# Nanobody replacements against an RNA methyltransferase

The target is an RNA methyltransferase, possibly a single domain of it: MAYDEGLAERLDSLLIQLPDISTKKMFGGLGYLLAGNMCVGIWKDALIIRVGPEMAEQLLTRPHVRPFDITGRPMKGWAMVMAEGLTEDEQLEAYVDLSVNFVSDLPAK

The starting binder is a nanobody, numbered sequentially along its chain: QVQLVESGGGLVQAGGSLRLSCAASGNTSNIAAMGWYRQTPGSQRELVATILTGNYDGAGNTNYVDSVKGRFTISGDNAKNTVYLQMSSLKPEDTAVYYCNLESADPEDLDVYDYWGQGTQVTVSS

Predicted structure:
Amino acid sequence: MAYDEGLAERLDSLLIQLPDISTKKMFGGLGYLLAGNMCVGIWKDALIIRVGPEMAEQLLTRPHVRPFDITGRPMKGWAMVMAEGLTEDEQLEAYVDLSVNFVSDLPAK
Amino acid sequence: QVQLVESGGGLVQAGGSLRLSCAASGNTSNIAAMGWYRQTPGSQRELVATILTGNYDGAGNTNYVDSVKGRFTISGDNAKNTVYLQMSSLKPEDTAVYYCNLESADPEDLDVYDYWGQGTQVTVSS
Repeated sequence: MAYDEGLAERLDSLLIQLPDISTKKMFGGLGYLLAGNMCVGIWKDALIIRVGPEMAEQLLTRPHVRPFDITGRPMKGWAMVMAEGLTEDEQLEAYVDLSVNFVSDLPAK
Repeated sequence: QVQLVESGGGLVQAGGSLRLSCAASGNTSNIAAMGWYRQTPGSQRELVATILTGNYDGAGNTNYVDSVKGRFTISGDNAKNTVYLQMSSLKPEDTAVYYCNLESADPEDLDVYDYWGQGTQVTVSS
């Protein structure tokens, strides 16, 4: 696979119990959608998160967190977490929880 | 709508090289990525390589399946909305129909839409 399968397995274990979780391959990576809304994803060995503009600005000050700009400009409310910031399960869980909390408040698609 | 025109396929001996090209036309706003996939009869399309079009010059903007790393190189030309696949050290296992892919993405919610070319045959003889 062109994305980290180990990270995919870790995300599966965190997300499989949630209702309305689905996956979609995109950009050579993997996206996890909650009720049709993109929630978290994988690009190579990095985690893509959707947390909303205020939280994303806070997270971008952390080590190993970068802007997500796949369309040529930074996407507000999104961030990319490098593998070095995901070593511990608690780190991964915290980022995923932020995304789930934000996306759960969005209208289902 | 987006149209993708592939070229550069053909027959080549093992160890040889080919260069595939794919030009995109039509509504090319919000292009997020372009890439190459390949398919053999009876199998699903598999990823070969992708390149993030919004960051062609950035490090880490390309991704490859392991079987082609070091042999294939994807590159792009933003001015022409064109991507290339330079294939070197070709093996019979690389024989497949190669499809160009373009993915557009909504800049707010990352809804992704895929567009596909018609495919070009690459045949690598032993």

All structures and binding effects here are computed predictions, not experimental measurements.

## 1. A32->Y

Is A32->Y predicted to make the binder bind the target better?

Prediction: No, it binds worse. In CDR1, A32 packs against target F27 and I70. Tyrosine keeps F27 but trades I70 for T71, and binder D114 gains a salt bridge to target K24. The ring may be too bulky for a spot that a methyl group fits.

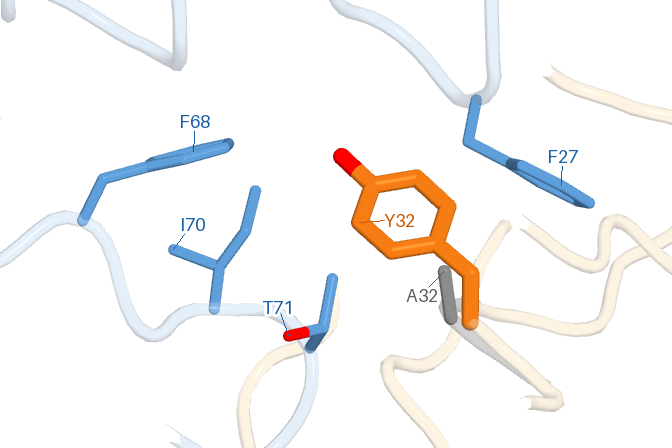
A32->Y beside target F27, F68, I70 and T71, with the old side chain gray, the new one orange and target residues blue. Each close-up shows one of several predicted models, with close polar atoms joined by dashes; the discussion ignores those that don't recur across predictions.

## 2. E103->S + D111->N

How would you characterise the modelled effect of E103->S + D111->N on binding?

Prediction: Very unfavourable, with no reliable bound pose. In CDR3, E103 lies against target M26 and F27 and hydrogen-bonds to the F27 backbone, while D111 forms a salt bridge with target K109. Serine has less reach and asparagine has no charge, so either replacement could be responsible.

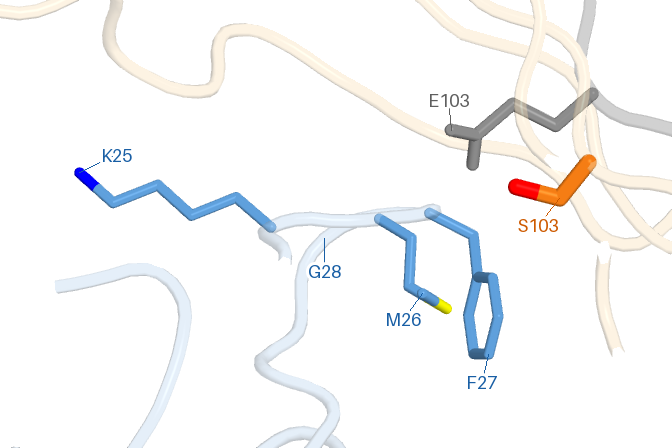
E103->S with target K25, M26, F27 and G28.

## 3. A32->H + D57->N

What is the expected net effect on binding when the working design takes on A32->H + D57->N?

Prediction: A net loss, and the mutant cannot be placed confidently on the target. Histidine again puts a ring where A32 meets target F27 and I70. D57, in CDR2, has no stable contact in the working design, so crowding at 32 is plausible, although the pair does not isolate it.

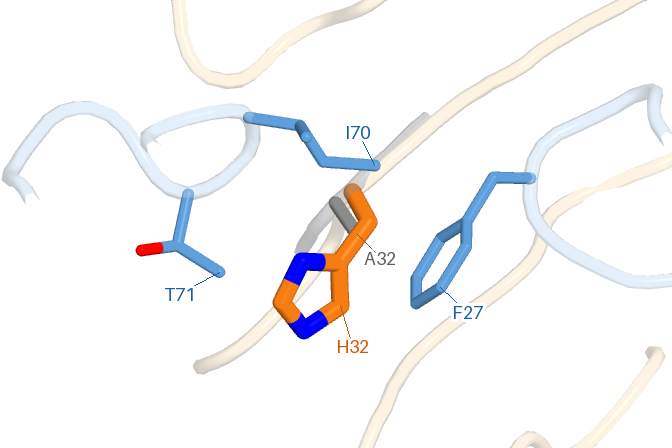
A32->H with target F27, I70 and T71.

## 4. D109->R + D111->Y

Does the D109->R + D111->Y mutant show higher predicted affinity than the working design?

Prediction: No, it is greatly diminished, and no dependable pose emerges. Both CDR3 aspartates form salt bridges with target K109. Arginine reverses one charge and tyrosine removes the other, which probably leaves the lysine without an acidic partner.

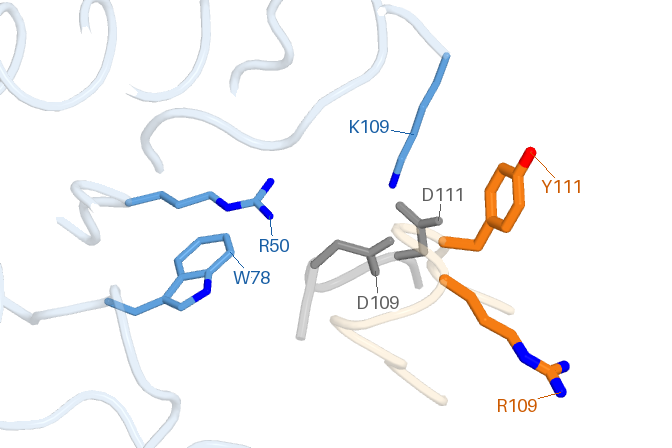
D109->R + D111->Y laid onto the working design's pose, with target R50, W78 and K109.

## 5. E103->I

What does E103->I do to computed affinity for the target?

Prediction: It lowers it sharply, leaving the pose uncertain. Isoleucine is hydrophobic like target M26 and F27, but its side chain cannot make the glutamate's hydrogen bond to the F27 backbone. This single replacement shows that E103 matters in the model, probably through its reach and polar tip.

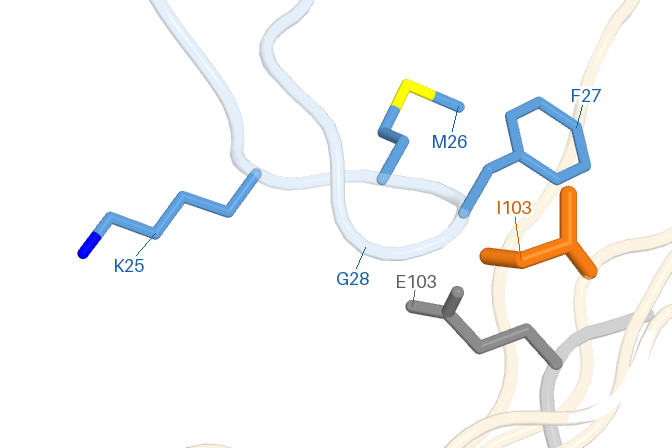
E103->I with target K25, M26, F27 and G28.

## 6. N30->R + T53->A

Is binding expected to improve with N30->R + T53->A?

Prediction: Yes, binding goes up, and this mutant becomes the working design. In CDR1, N30 only grazes target T71, and R30 finds no lasting partner. In CDR2, T53 has no stable contact, whereas A53 packs against T71.

Nearby, binder G54 gains a backbone-to-backbone hydrogen bond with target I70, binder Y56 meets target F68, and binder L52 meets target F27. Binder V112 loses its backbone bond to target K24. A smaller residue at 53 may let CDR2 settle closer, but neither replacement is tested alone.

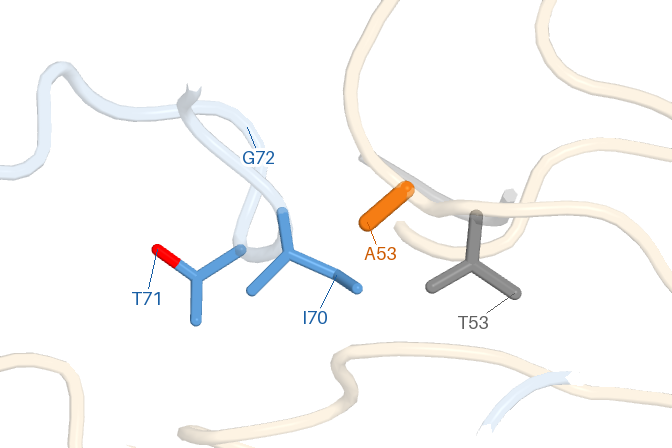
T53->A with target I70, T71 and G72.

## 7. A32->F

How is the modelled effect of A32->F on binding best described?

Prediction: Strongly unfavourable, with no trustworthy pose. Target F27 and I70 are hydrophobic neighbours of A32, so phenylalanine suits them chemically. Its poor showing suggests that the trouble with tyrosine is size more than the hydroxyl group.

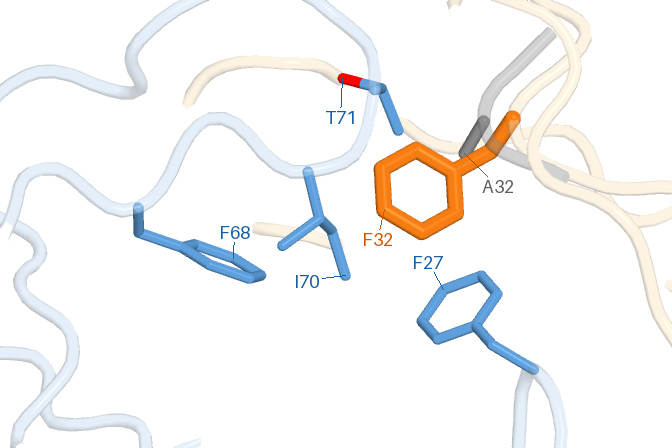
A32->F with target F27, F68, I70 and T71.

## 8. P107->Y

What net change in binding is predicted for P107->Y?

Prediction: A net loss. P107 in CDR3 brushes target T71 and M75, and tyrosine brushes only M75. Such faint contacts explain little, though proline's rigidity may help shape the loop.

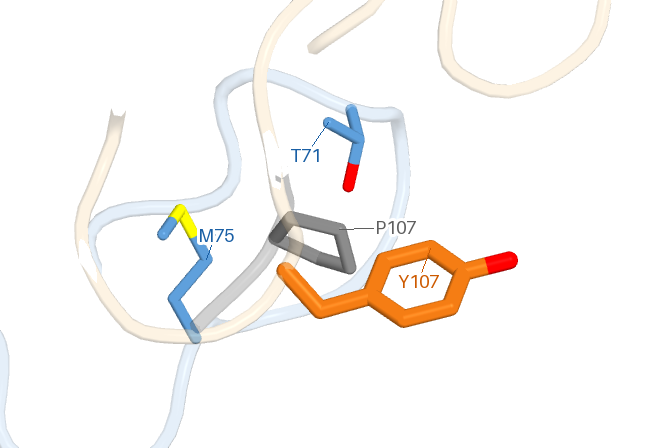
P107->Y with target T71 and M75.

## 9. A59->L

Is the computed affinity of A59->L enhanced over the working design?

Prediction: Yes, enhanced, and L59 is carried forward. In CDR2, A59 packs against target M80 and hydrogen-bonds through its backbone to target K44. Leucine keeps both interactions and adds packing against K44 and M82. It probably covers more of the nonpolar surface offered by the methionines and the lysine's carbon chain.

Elsewhere, binder A105 gains contact with target F27 as binder L52 loses it, and binder G60 gives up a backbone bond to target W43.

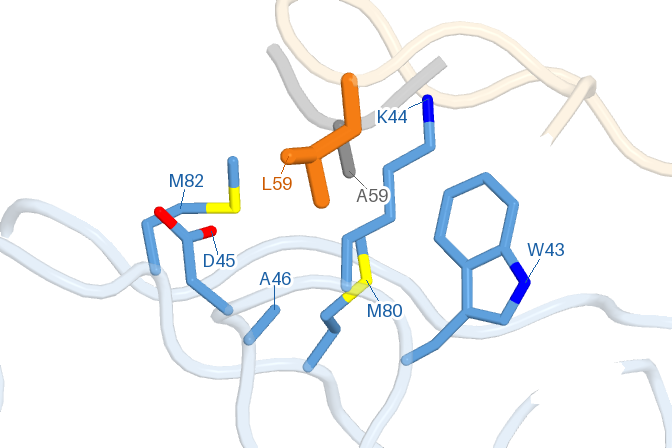
A59->L with target W43, K44, D45, A46, M80 and M82.

## 10. A32->F

With L59 in place, what does A32->F do to predicted affinity?

Prediction: It lowers it steeply, again without a reliable pose. A32 still sits against target F27 and I70, and the change in CDR2 has apparently made no room for a ring there.

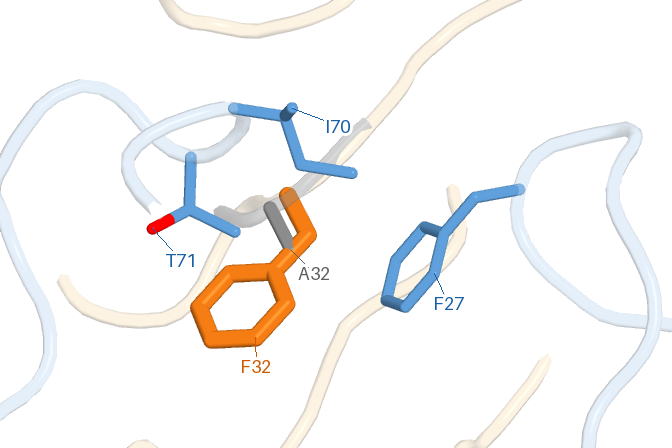
A32->F with target F27, I70 and T71.

## 11. Y56->L

Does Y56->L give better binding in the model?

Prediction: Yes, binding goes up, and L56 joins the working design. In CDR2, Y56 packs against target F68 and M80 and hydrogen-bonds to the backbone of D69 and I70. Leucine gives up those bonds, keeps the packing and adds target W43 and D69.

Binder D57 now rests against target R66 and forms a salt bridge with it. Binder N63 gains a bond to the backbone of target G28, while binder A32 loses target I70. The compact leucine may fit this largely hydrophobic patch in a way that brings D57 within reach of the arginine.

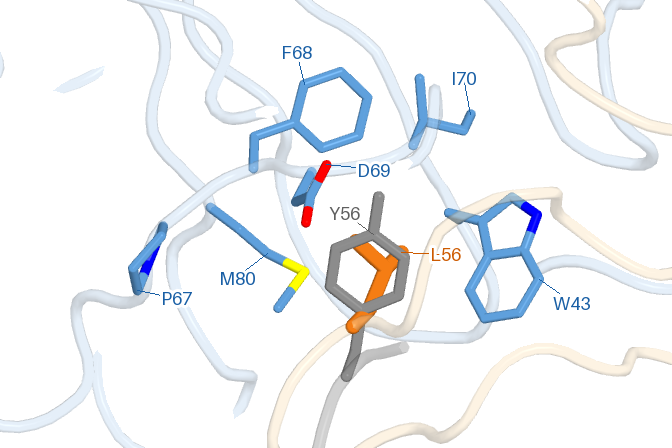
Y56->L with target W43, P67, F68, D69, I70 and M80.

## 12. L52->N

How would you characterise the expected effect of L52->N on binding?

Prediction: Highly unfavourable, and the model settles on no convincing pose. L52 in CDR2 packs against target W43 and I70. Asparagine is similar in size but polar, so this position seems to need a hydrophobic side chain.

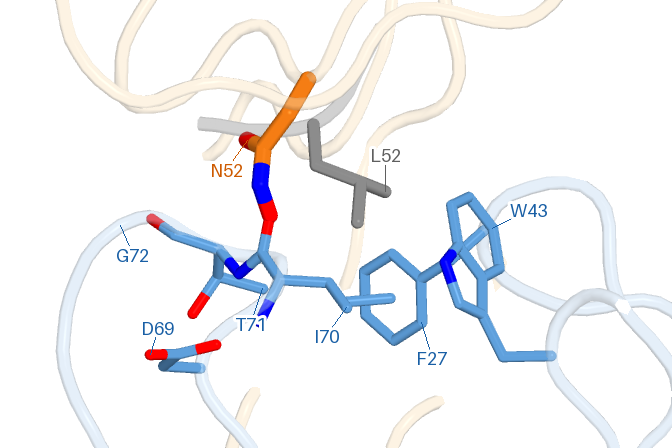
L52->N with target F27, W43, D69, I70, T71 and G72.

## 13. A53->L

What is the computed net effect on binding of giving the working design A53->L?

Prediction: A large net loss. A53 packs against target T71, but leucine holds no stable contact. Binder D57 also loses its packing on target R66, binder L59 its packing on target K44, and binder N63 its bond to target G28. Since neither threonine nor leucine makes alanine's contact, extra bulk here probably unseats CDR2.

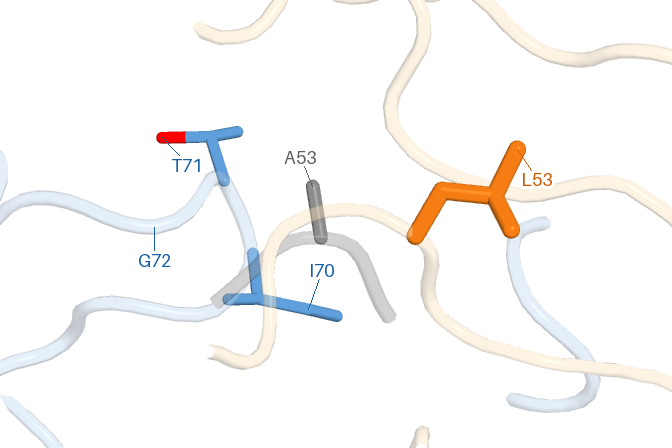
A53->L with target I70, T71 and G72.

## 14. I31->V

Does I31->V show greater predicted affinity than the working design?

Prediction: No, it is comparable, and I31 stays. Both side chains only skim target T71 from CDR1, so trimming one carbon changes little at the interface.

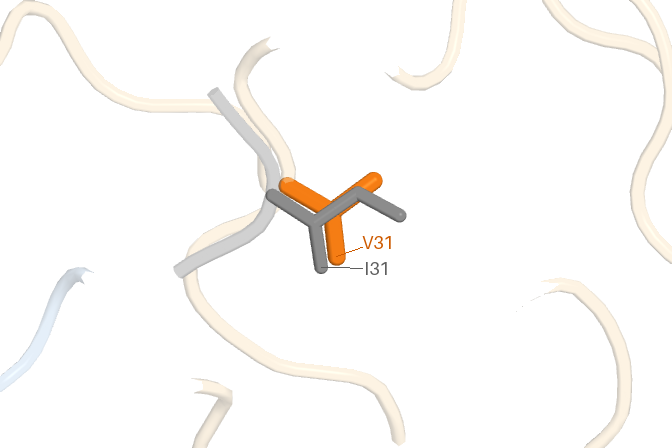
I31->V, with no target residue close enough to be drawn.

## 15. L56->F

What does L56->F do to modelled affinity for the target?

Prediction: It lowers it. Phenylalanine keeps leucine's contacts with target W43, F68, D69 and M80 and adds I70. However, binder D57 loses both its packing and its salt bridge with target R66. That bridge is also absent with tyrosine, suggesting that a ring at 56 costs its neighbour more than it gains.

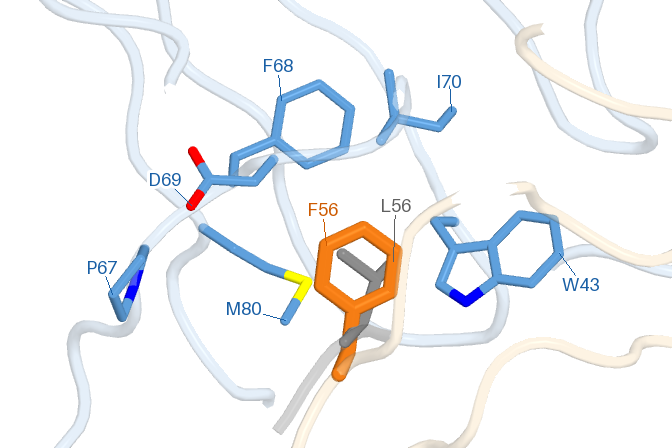
L56->F with target W43, P67, F68, D69, I70 and M80.

## 16. T50->F

Is T50->F expected to make the binder hold the target more tightly?

Prediction: No, it binds far worse. T50 in CDR2 packs against target F27 and hydrogen-bonds to its backbone. Phenylalanine keeps the packing but has no hydroxyl for the bond, and binder N63 loses its bond to neighbouring target G28. A small polar side chain appears to suit this stretch of backbone better.

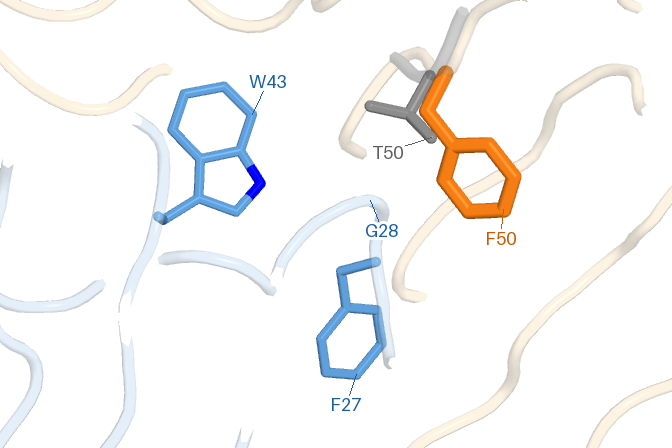
T50->F with target F27, G28 and W43.

## 17. G58->W + L110->W

How would you describe the predicted effect of G58->W + L110->W on binding?

Prediction: Very unfavourable. G58 in CDR2 lightly touches target M82, and W58 makes no stable contact. L110 in CDR3 nestles among target F27, M38, F68, M75 and W78, where tryptophan trades M38 for I70. Binder A53 also loses target T71, and binder L56 loses target F68 and M80. Either bulky residue could be displacing CDR2, and their effects cannot be separated.

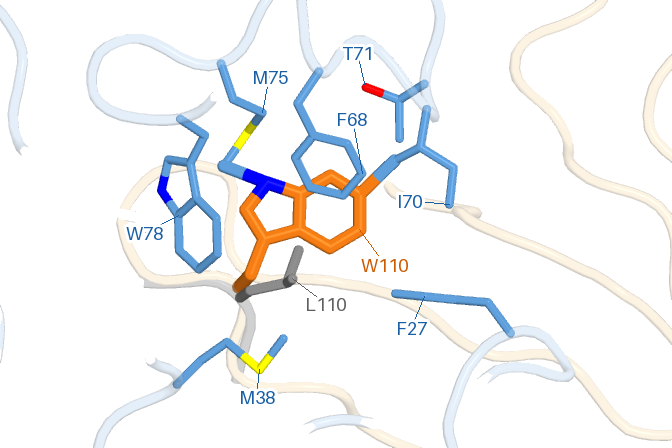
L110->W with target F27, M38, F68, I70, T71, M75 and W78.

## The final design

The best design carries N30->R + T53->A + Y56->L + A59->L. It is predicted to bind far better than the starting nanobody, with a confidently modelled interface.

Its sequence is: QVQLVESGGGLVQAGGSLRLSCAASGNTSRIAAMGWYRQTPGSQRELVATILAGNLDGLGNTNYVDSVKGRFTISGDNAKNTVYLQMSSLKPEDTAVYYCNLESADPEDLDVYDYWGQGTQVTVSS

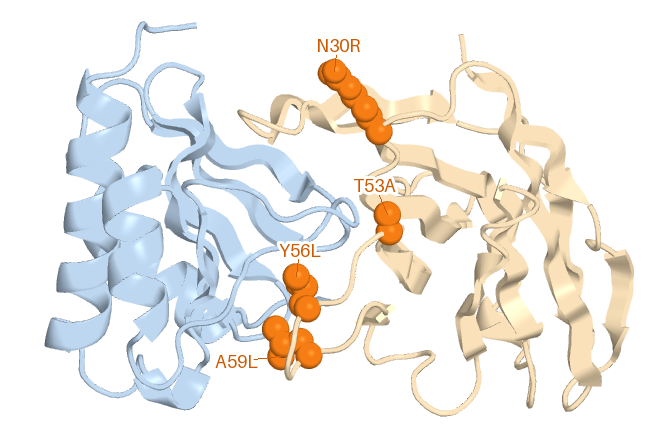
The whole final complex, with the target pale blue, the binder pale orange and side chains that differ from the start as orange spheres.

## What this target wants from a binder

The predictions favor a close fit around target F27, with binder T50 and E103 hydrogen-bonding to its backbone and a small alanine at 32 beside its ring. Binder A33, A105, L110 and V112 also pack there, with L110 reaching on to target M38, F68, M75 and W78.

In CDR2, they favor leucines at 52, 56 and 59 over the surface formed by target W43, F68, I70, M80 and M82, and alanine at 53 against target T71. Acidic residues supply the salt bridges: binder D57 with target R66, and binder D109 and D111 with target K109, though these aspartates are only replaced in paired mutants.

The predictions argue against rings at binder positions 32, 50, 56 and 107, extra bulk at 53, a polar side chain at 52, a hydrophobic one at 103, and tryptophans at 58 and 110 together. Added size is favored at 59, where leucine reaches more nonpolar surface while keeping its backbone bond to target K44.